Researcher: This site on a cupin domain-containing protein from Campylobacterales mixes glutamates, a lysine and a histidine with exposed isoleucine and methionine. How does an antibody Fv cover the greasy parts while satisfying the polar groups beside them?

The target sequence is MNIFENLNIPKVGENFEALYEKDGILIERIISSDTPDIKEYSQPYDEWLVLLKGEATLEINHEMILLEVGDTKLIKKDTPHKVISTKKGTIWLCIHLKNR

The starting Fv is VH: QVQLKQSGPGLVQPSQSLSITCTVSGFSLTSGGVHWVRQSPGKGLEWLGVIWSDGEKNYNTPFTSRLSINKDNSKSQVFFKMNSLQSNDTAIYYCARGLESGDRSMFYWGQGTLVTVSA VL: DILLTQSPVILSVSPGERVSFSCRASQSVVIVLHWYQQRTNGSPRLLIKYASKSVDGIPSRFSGSGSGTDFTLSINSVESEDIADYYCQQGFKYPFTFGAGTKLELK

Backbone model:
Amino acid sequence: MNIFENLNIPKVGENFEALYEKDGILIERIISSDTPDIKEYSQPYDEWLVLLKGEATLEINHEMILLEVGDTKLIKKDTPHKVISTKKGTIWLCIHLKNR
Amino acid sequence: QVQLKQSGPGLVQPSQSLSITCTVSGFSLTSGGVHWVRQSPGKGLEWLGVIWSDGEKNYNTPFTSRLSINKDNSKSQVFFKMNSLQSNDTAIYYCARGLESGDRSMFYWGQGTLVTVSA
Amino acid sequence: DILLTQSPVILSVSPGERVSFSCRASQSVVIVLHWYQQRTNGSPRLLIKYASKSVDGIPSRFSGSGSGTDFTLSINSVESEDIADYYCQQGFKYPFTFGAGTKLELK
Repeated sequence: MNIFENLNIPKVGENFEALYEKDGILIERIISSDTPDIKEYSQPYDEWLVLLKGEATLEINHEMILLEVGDTKLIKKDTPHKVISTKKGTIWLCIHLKNR
Repeated sequence: QVQLKQSGPGLVQPSQSLSITCTVSGFSLTSGGVHWVRQSPGKGLEWLGVIWSDGEKNYNTPFTSRLSINKDNSKSQVFFKMNSLQSNDTAIYYCARGLESGDRSMFYWGQGTLVTVSA
Repeated sequence: DILLTQSPVILSVSPGERVSFSCRASQSVVIVLHWYQQRTNGSPRLLIKYASKSVDGIPSRFSGSGSGTDFTLSINSVESEDIADYYCQQGFKYPFTFGAGTKLELK
């Protein structure tokens, strides 16, 4: 599978696709529209992400963070975050570490 | 229905402290942050700070040394305290909350507290 | 601090006209720009959030657009109840800031 192929860019929000899920690890490809839902999330587990294409603005722990291609971020458990803005067709790889 | 009700004194002497309590109903302080904003003829609308649902705080820079925002989730109360008031602190003080958790806009507003600092 | 410059200071219009309010930020706020109405003796009332998102209970004649540094609030057909002051507010970078306002009045 090529992470840059067979893209379904949503009209609004994000499209989530599980690439691997086993033993409390979930690896997802996320494809963003240019219209994120701007909704606050807080997970009871760590999330690690990398931006593979496009650009994004996140709010993590009440602070704005701009991400470009190649930028990574660890969002520790119980940390509030939201997607503020994304370029259409932005591709993320996200790893959820649910078994910690 | 969501309401924010403010209490506190209206007339304050120079160098005194201002205390305003914002009592909220219709929502939990663990589901949204509370902002403080004042409005004066000289400076217009001025954001003073926020206490987020998780208890984290952000203050407007010139107020960091004399402003304290705290809350009691079980009593649904947010406490605004500002020290060392001077005449240019005369304003209407509001507490306000966004529609959703973590909102950086303000949808629900208290009735306002007119604070006059005597010259 | 991010400075928000609103123009014009005063808009004078007749009922039924379309009006636009301008807000220019001193640096990009991406889309974290909100619009408020304030009537005489009233608290601010949120009209538009995040540049263009609608707010429950606000008439559809209000709309917003823009991103980055240039933002516009529009009323497509002004009604007499729209006489008020209008403010923009950025929530992108602490401290949050407001513009100085635009007064809407009837001719």

Modeller: All structures and binding effects here are computed, not measured. Numbering is sequential along each chain, rather than by an antibody scheme. Each candidate is compared with the parent, the best design so far.

Researcher: True or false: VH Arg104→Leu/VL Tyr50→Phe would boost predicted affinity.

Modeller: False; it falls sharply, and no reliable pose emerges. In the parent, VH Arg104 in CDR-H3 forms a salt bridge with target Glu59, lies against Met64 and hydrogen-bonds to the His62 backbone. Leucine's side chain can do neither polar job. VL Tyr50, against target Ile38, also loses its hydroxyl, so the blame can't be assigned.

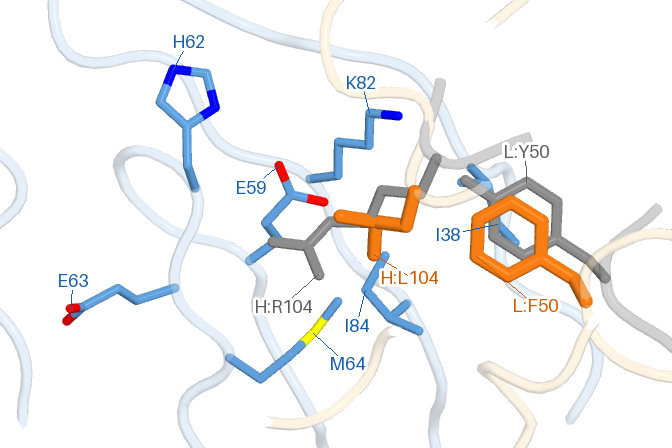
VH Arg104→Leu/VL Tyr50→Phe near target Ile38, Glu59, His62 and Met64, with old side chains gray, new ones orange and target residues blue. Throughout, dashed lines are the polar contacts of just the one model drawn; the text follows the consensus of the predictions, so the two can differ.

Researcher: Is predicted binding preserved with VL Val30→Ile/VL Tyr50→Val?

Modeller: No, it's greatly reduced, with no dependable pose. VL Val30 only grazes target Thr57 and Ser85. Removing the CDR-L2 ring from target Ile38 seems the likelier cost, since valine has much less reach.

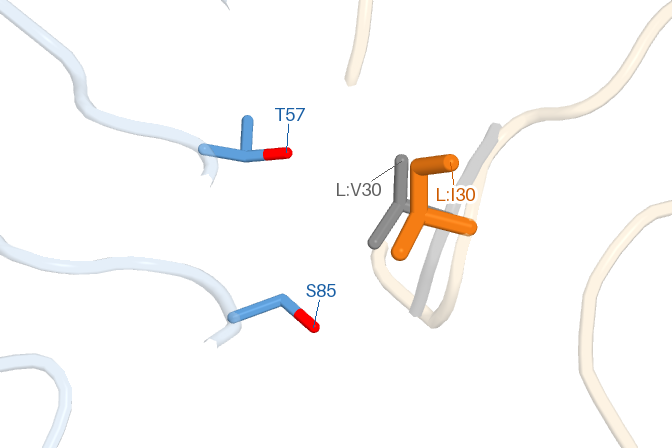
VL Val30→Ile near target Thr57 and Ser85, with the candidate overlaid on the parent's pose.

Researcher: How's modelled binding affected by VH Asn58→Gln/VL Val32→Leu?

Modeller: Negatively, and the pose becomes uncertain. VH Asn58 brushes target His62 and Glu63, while VL Val32 brushes Met64 and Ile84. Both replacements are longer and might crowd the interface, but such faint contacts don't settle it.

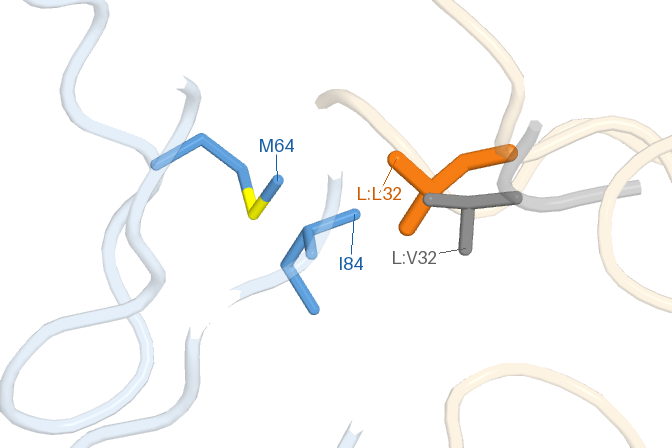
VL Val32→Leu beside target Met64 and Ile84.

Researcher: Tell me if VH Ser31→Lys compromises predicted binding.

Modeller: No, it's intact, at about the same level. Neither residue at this CDR-H1 position engages the target steadily, so the parent stays.

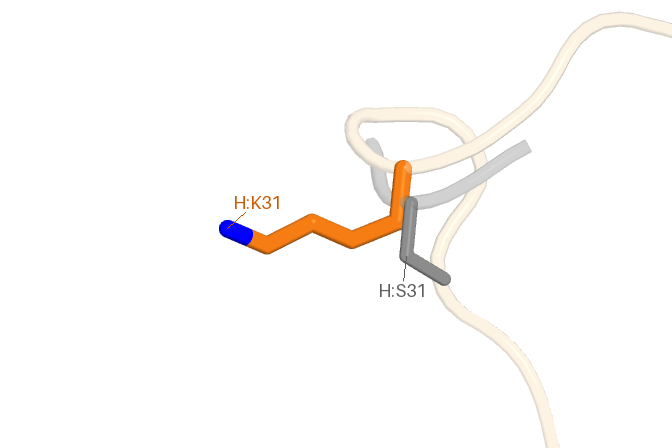
VH Ser31→Lys, with no target residue near enough to show.

Researcher: For VH Asp54→Trp/VH Glu56→Asn/VL Tyr50→Ile, which way does predicted binding move?

Modeller: Steeply downward, leaving no trustworthy pose. In CDR-H2, VH Asp54 hydrogen-bonds to target His62, and VH Glu56 and Trp52 rest against that histidine. A bulky indole in place of the carboxylate could disrupt this cradle, though the ring against target Ile38 goes too.

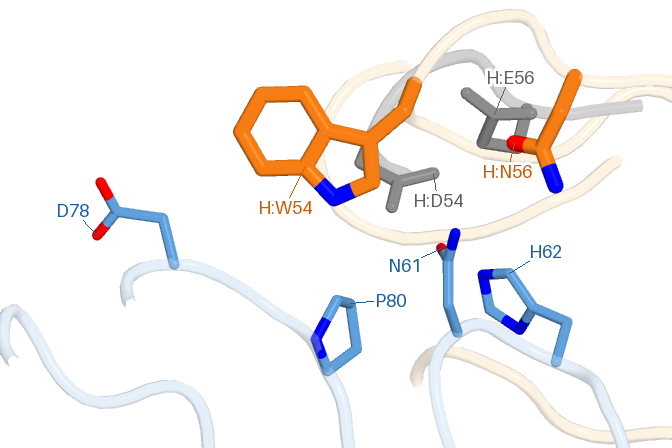
VH Asp54→Trp/VH Glu56→Asn around target Asn61, His62 and Pro80.

Researcher: True or false: VH Glu56→Arg/VH Asn58→Gly/VH Ser101→Glu would raise predicted affinity.

Modeller: False; it drops heavily, without a settled pose. VH Ser101 hydrogen-bonds to target Glu40, so glutamate there would plausibly set acid against acid. The other substitutions alter the surroundings of target His62 and may contribute.

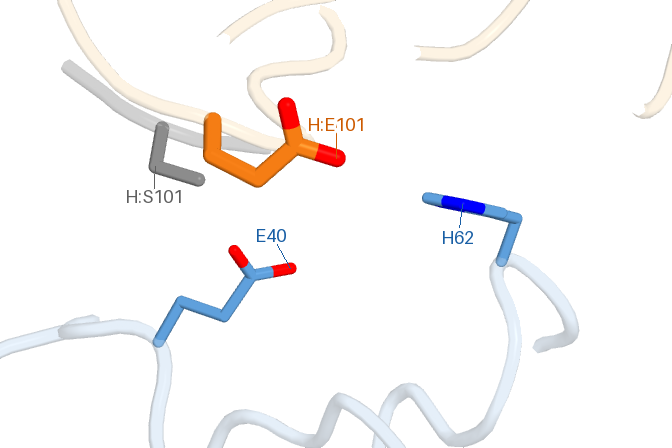
VH Ser101→Glu with target Glu40 and His62.

Researcher: Does VH Glu56→Gln preserve modelled binding?

Modeller: It's preserved and greatly improved. VH Gln56 still rests against target His62 and adds a hydrogen bond to Asn61. Elsewhere, VL Tyr50 gains one to target Lys82. The amide keeps glutamate's length but can donate as well as accept, and shedding a charge probably helps near so many target acids. This becomes the parent.

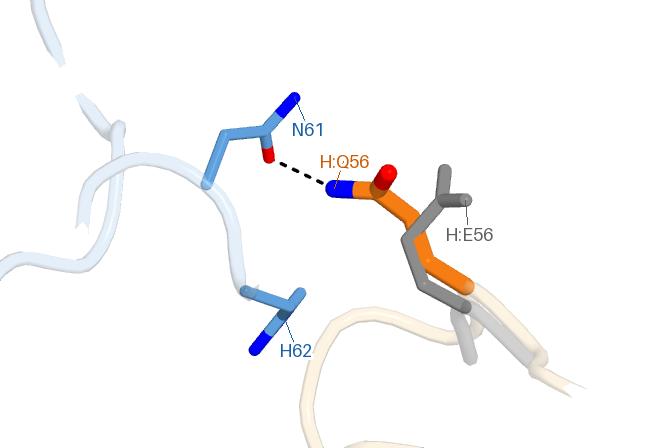
VH Glu56→Gln beside target Asn61 and His62.

Researcher: How does VH Asp54→Pro/VH Glu100→Gly/VL Tyr50→Ala affect predicted binding?

Modeller: Very negatively; no convincing pose is found. Proline lacks the carboxylate that engages target His62, and alanine can't replace tyrosine against Ile38 and Lys82. Glycine may also loosen CDR-H3, where VH Glu100 skims target Ile38 and Lys39. Any of these could matter.

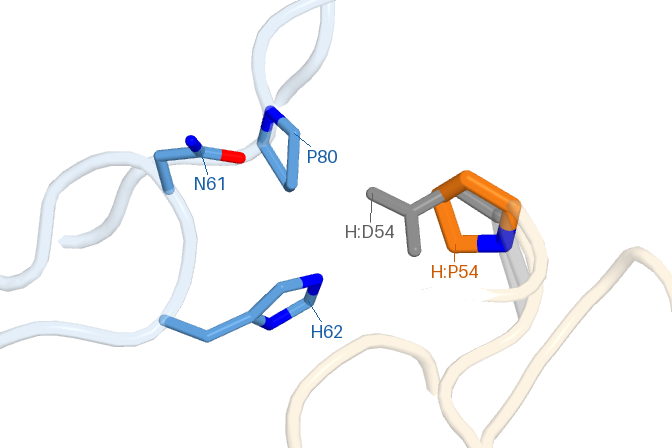
VH Asp54→Pro near target Asn61, His62 and Pro80, with the candidate overlaid on the parent's pose.

Researcher: Tell me whether VH Ser31→Lys compromises predicted binding in the Gln56 parent.

Modeller: No, it holds about level. Like serine, the lysine finds no lasting partner, and it isn't kept.

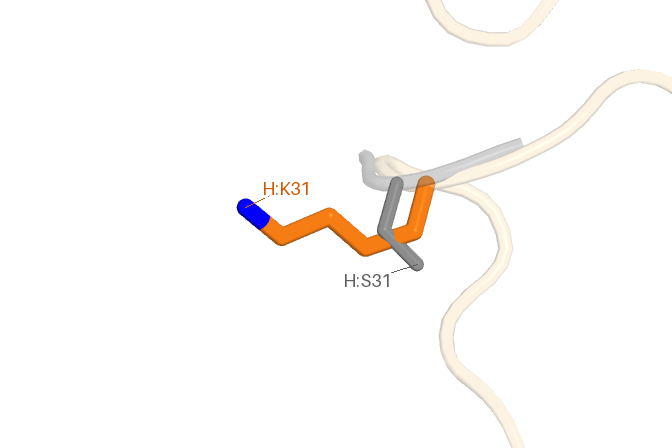
VH Ser31→Lys, with no target residue within drawing range.

Researcher: For VL Lys53→Arg/VL Gly91→Ala, give the direction of any predicted change.

Modeller: Upward: binding improves. VL Arg53 keeps lysine's contact with target Ile38 and adds a hydrogen bond to the Pro36 backbone, a natural job for a guanidinium. VL Ala91 only skims target Met64, as glycine does, and VL Tyr50 loses its bond to Lys82. Arginine makes the visible gain, but alanine might help by stiffening CDR-L3. Both carry forward.

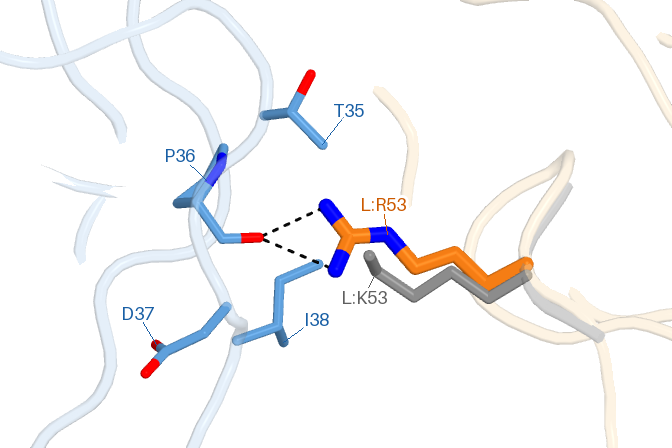
VL Lys53→Arg along target Thr35, Pro36, Asp37 and Ile38.

Researcher: True or false: VH Ser31→Lys would boost this new parent's predicted affinity.

Modeller: False; it stays about level. The position still has no persistent contact, so the parent stands.

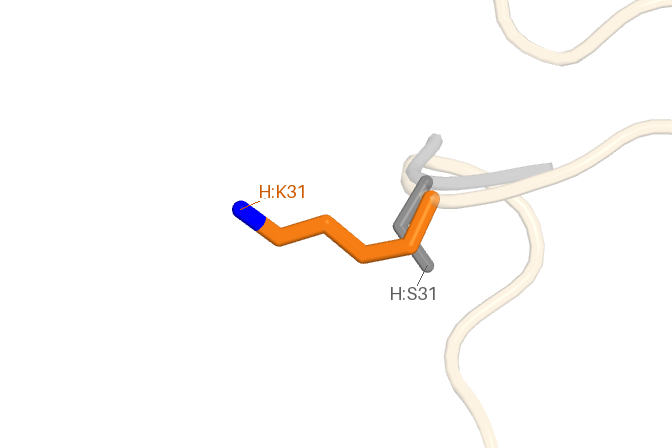
VH Ser31→Lys, with no target residue close enough to appear.

Researcher: Is modelled binding preserved with VH Ser31→Lys/VH Asn58→His?

Modeller: Yes, essentially unchanged. VH His58 hydrogen-bonds to target Glu63, which asparagine only brushes, while VH Lys31 remains unengaged. The pair isn't adopted.

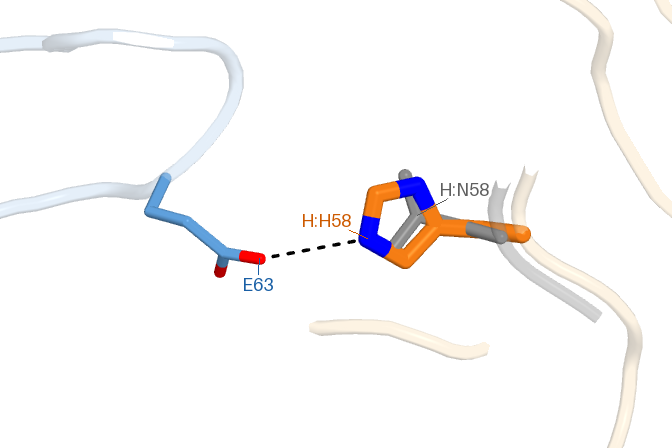
VH Asn58→His beside target Glu63.

Researcher: How's predicted binding affected by VH Glu100→Asp/VL Arg53→Lys?

Modeller: Negatively. The shorter VH Asp100 loses a faint contact with target Ile38. VL Lys53 retains both the Pro36 backbone bond and the Ile38 contact, so that bond doesn't require arginine. The contacts explain little of the decline.

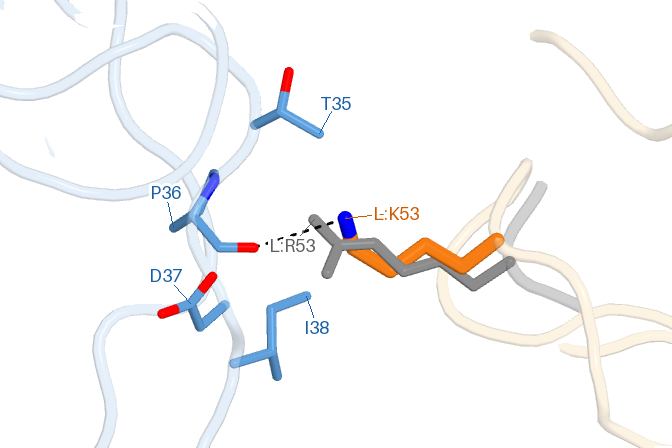
VL Arg53→Lys along target Thr35, Pro36, Asp37 and Ile38.

Researcher: Tell me if VH Asn58→His alone compromises predicted binding.

Modeller: No, it's intact, though no better, and the parent stays. The bond to target Glu63 forms again. Perhaps it merely replaces hydrogen bonds to water.

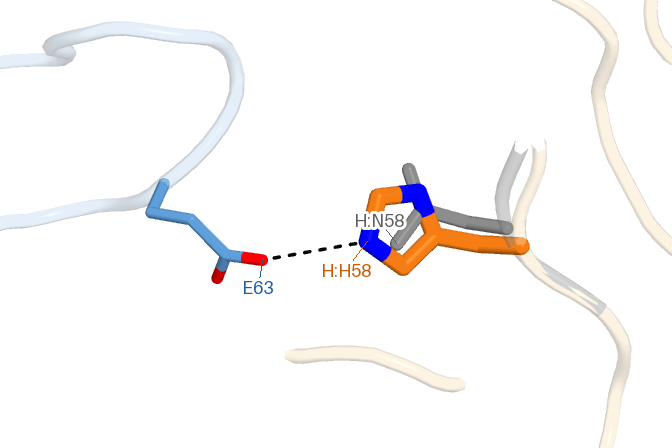
VH Asn58→His with target Glu63.

Researcher: For VH Val34→Ile, what's the expected direction of change?

Modeller: There's no real change. Neither side chain at this CDR-H1 position makes steady contact with the target. The extra carbon seems tolerated, but isn't kept.

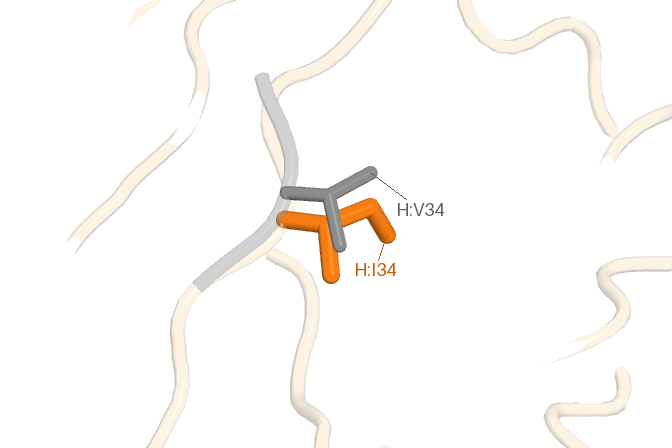
VH Val34→Ile, with no target residue near enough to draw.

Researcher: True or false: VH Ser31→Lys/VH Asn58→His/VH Leu99→Pro would boost predicted affinity.

Modeller: True, it goes up, and all three are kept. VH Lys31 now lies against target Glu40, and the VH Gly32 backbone hydrogen-bonds to that glutamate. VH Ser101 trades its earlier bond to Glu40 for a backbone-to-backbone one, and VL Tyr50 picks up target Ile84. VH His58 only grazes target Glu63.

Like leucine, VH Pro99 has no steady contact. Yet Lys31 and His58 together are neutral in the same parent, so proline makes the difference, perhaps by constraining CDR-H3. Whether it needs the other two is untested.

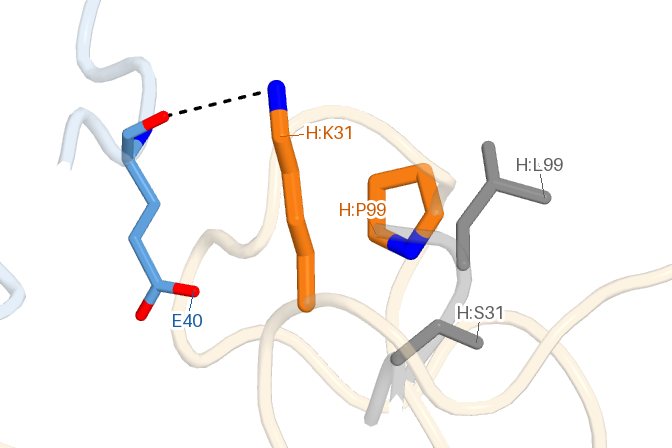
VH Ser31→Lys/VH Leu99→Pro with target Glu40.

Researcher: Which design is best overall?

Modeller: That one, predicted to bind far better than the start, in a well-defined pose. It carries VH Ser31→Lys/Glu56→Gln/Asn58→His/Leu99→Pro and VL Lys53→Arg/Gly91→Ala.

Its sequence is VH: QVQLKQSGPGLVQPSQSLSITCTVSGFSLTKGGVHWVRQSPGKGLEWLGVIWSDGQKHYNTPFTSRLSINKDNSKSQVFFKMNSLQSNDTAIYYCARGPESGDRSMFYWGQGTLVTVSA VL: DILLTQSPVILSVSPGERVSFSCRASQSVVIVLHWYQQRTNGSPRLLIKYASRSVDGIPSRFSGSGSGTDFTLSINSVESEDIADYYCQQAFKYPFTFGAGTKLELK

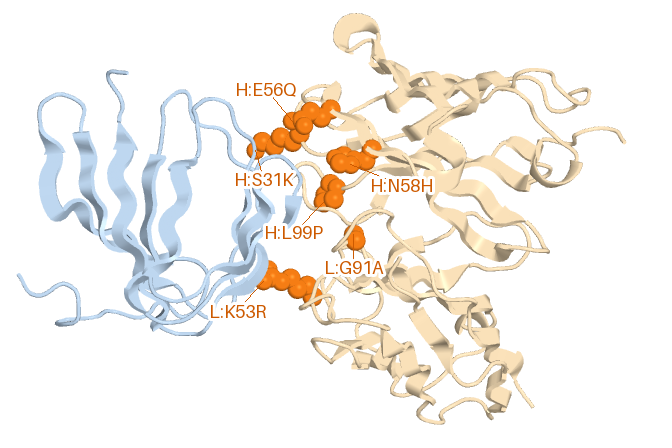
The whole final complex, with the target pale blue, the Fv pale orange and side chains that differ from the start as orange spheres.

Researcher: So what does this target want from a binder?

Modeller: The predictions favor a cradle for target His62: aromatic VH Trp52, the VH Asp54 carboxylate and a neutral amide at VH 56 that reaches Asn61, the clearest single gain. VH Arg104 pairs with target Glu59 and, like VL Tyr94, bonds to the His62 backbone. Target Glu40 is met by VH Lys31 and by backbone groups of VH Gly32 and Ser101, apparently helped by VH Pro99.

The hydrophobic patches suit VL Tyr50 against target Ile38 and Ile84, VL Val32 and Phe92 against Met64, and the long, basic VL Arg53 reaching past Ile38 to the Pro36 backbone.

The predictions discourage replacing VL Tyr50, VH Asp54 or VH Arg104, or putting an acid opposite target Glu40, although that evidence comes entirely from combined substitutions. Nor does an added hydrogen bond, like the one to target Glu63, guarantee better predicted binding.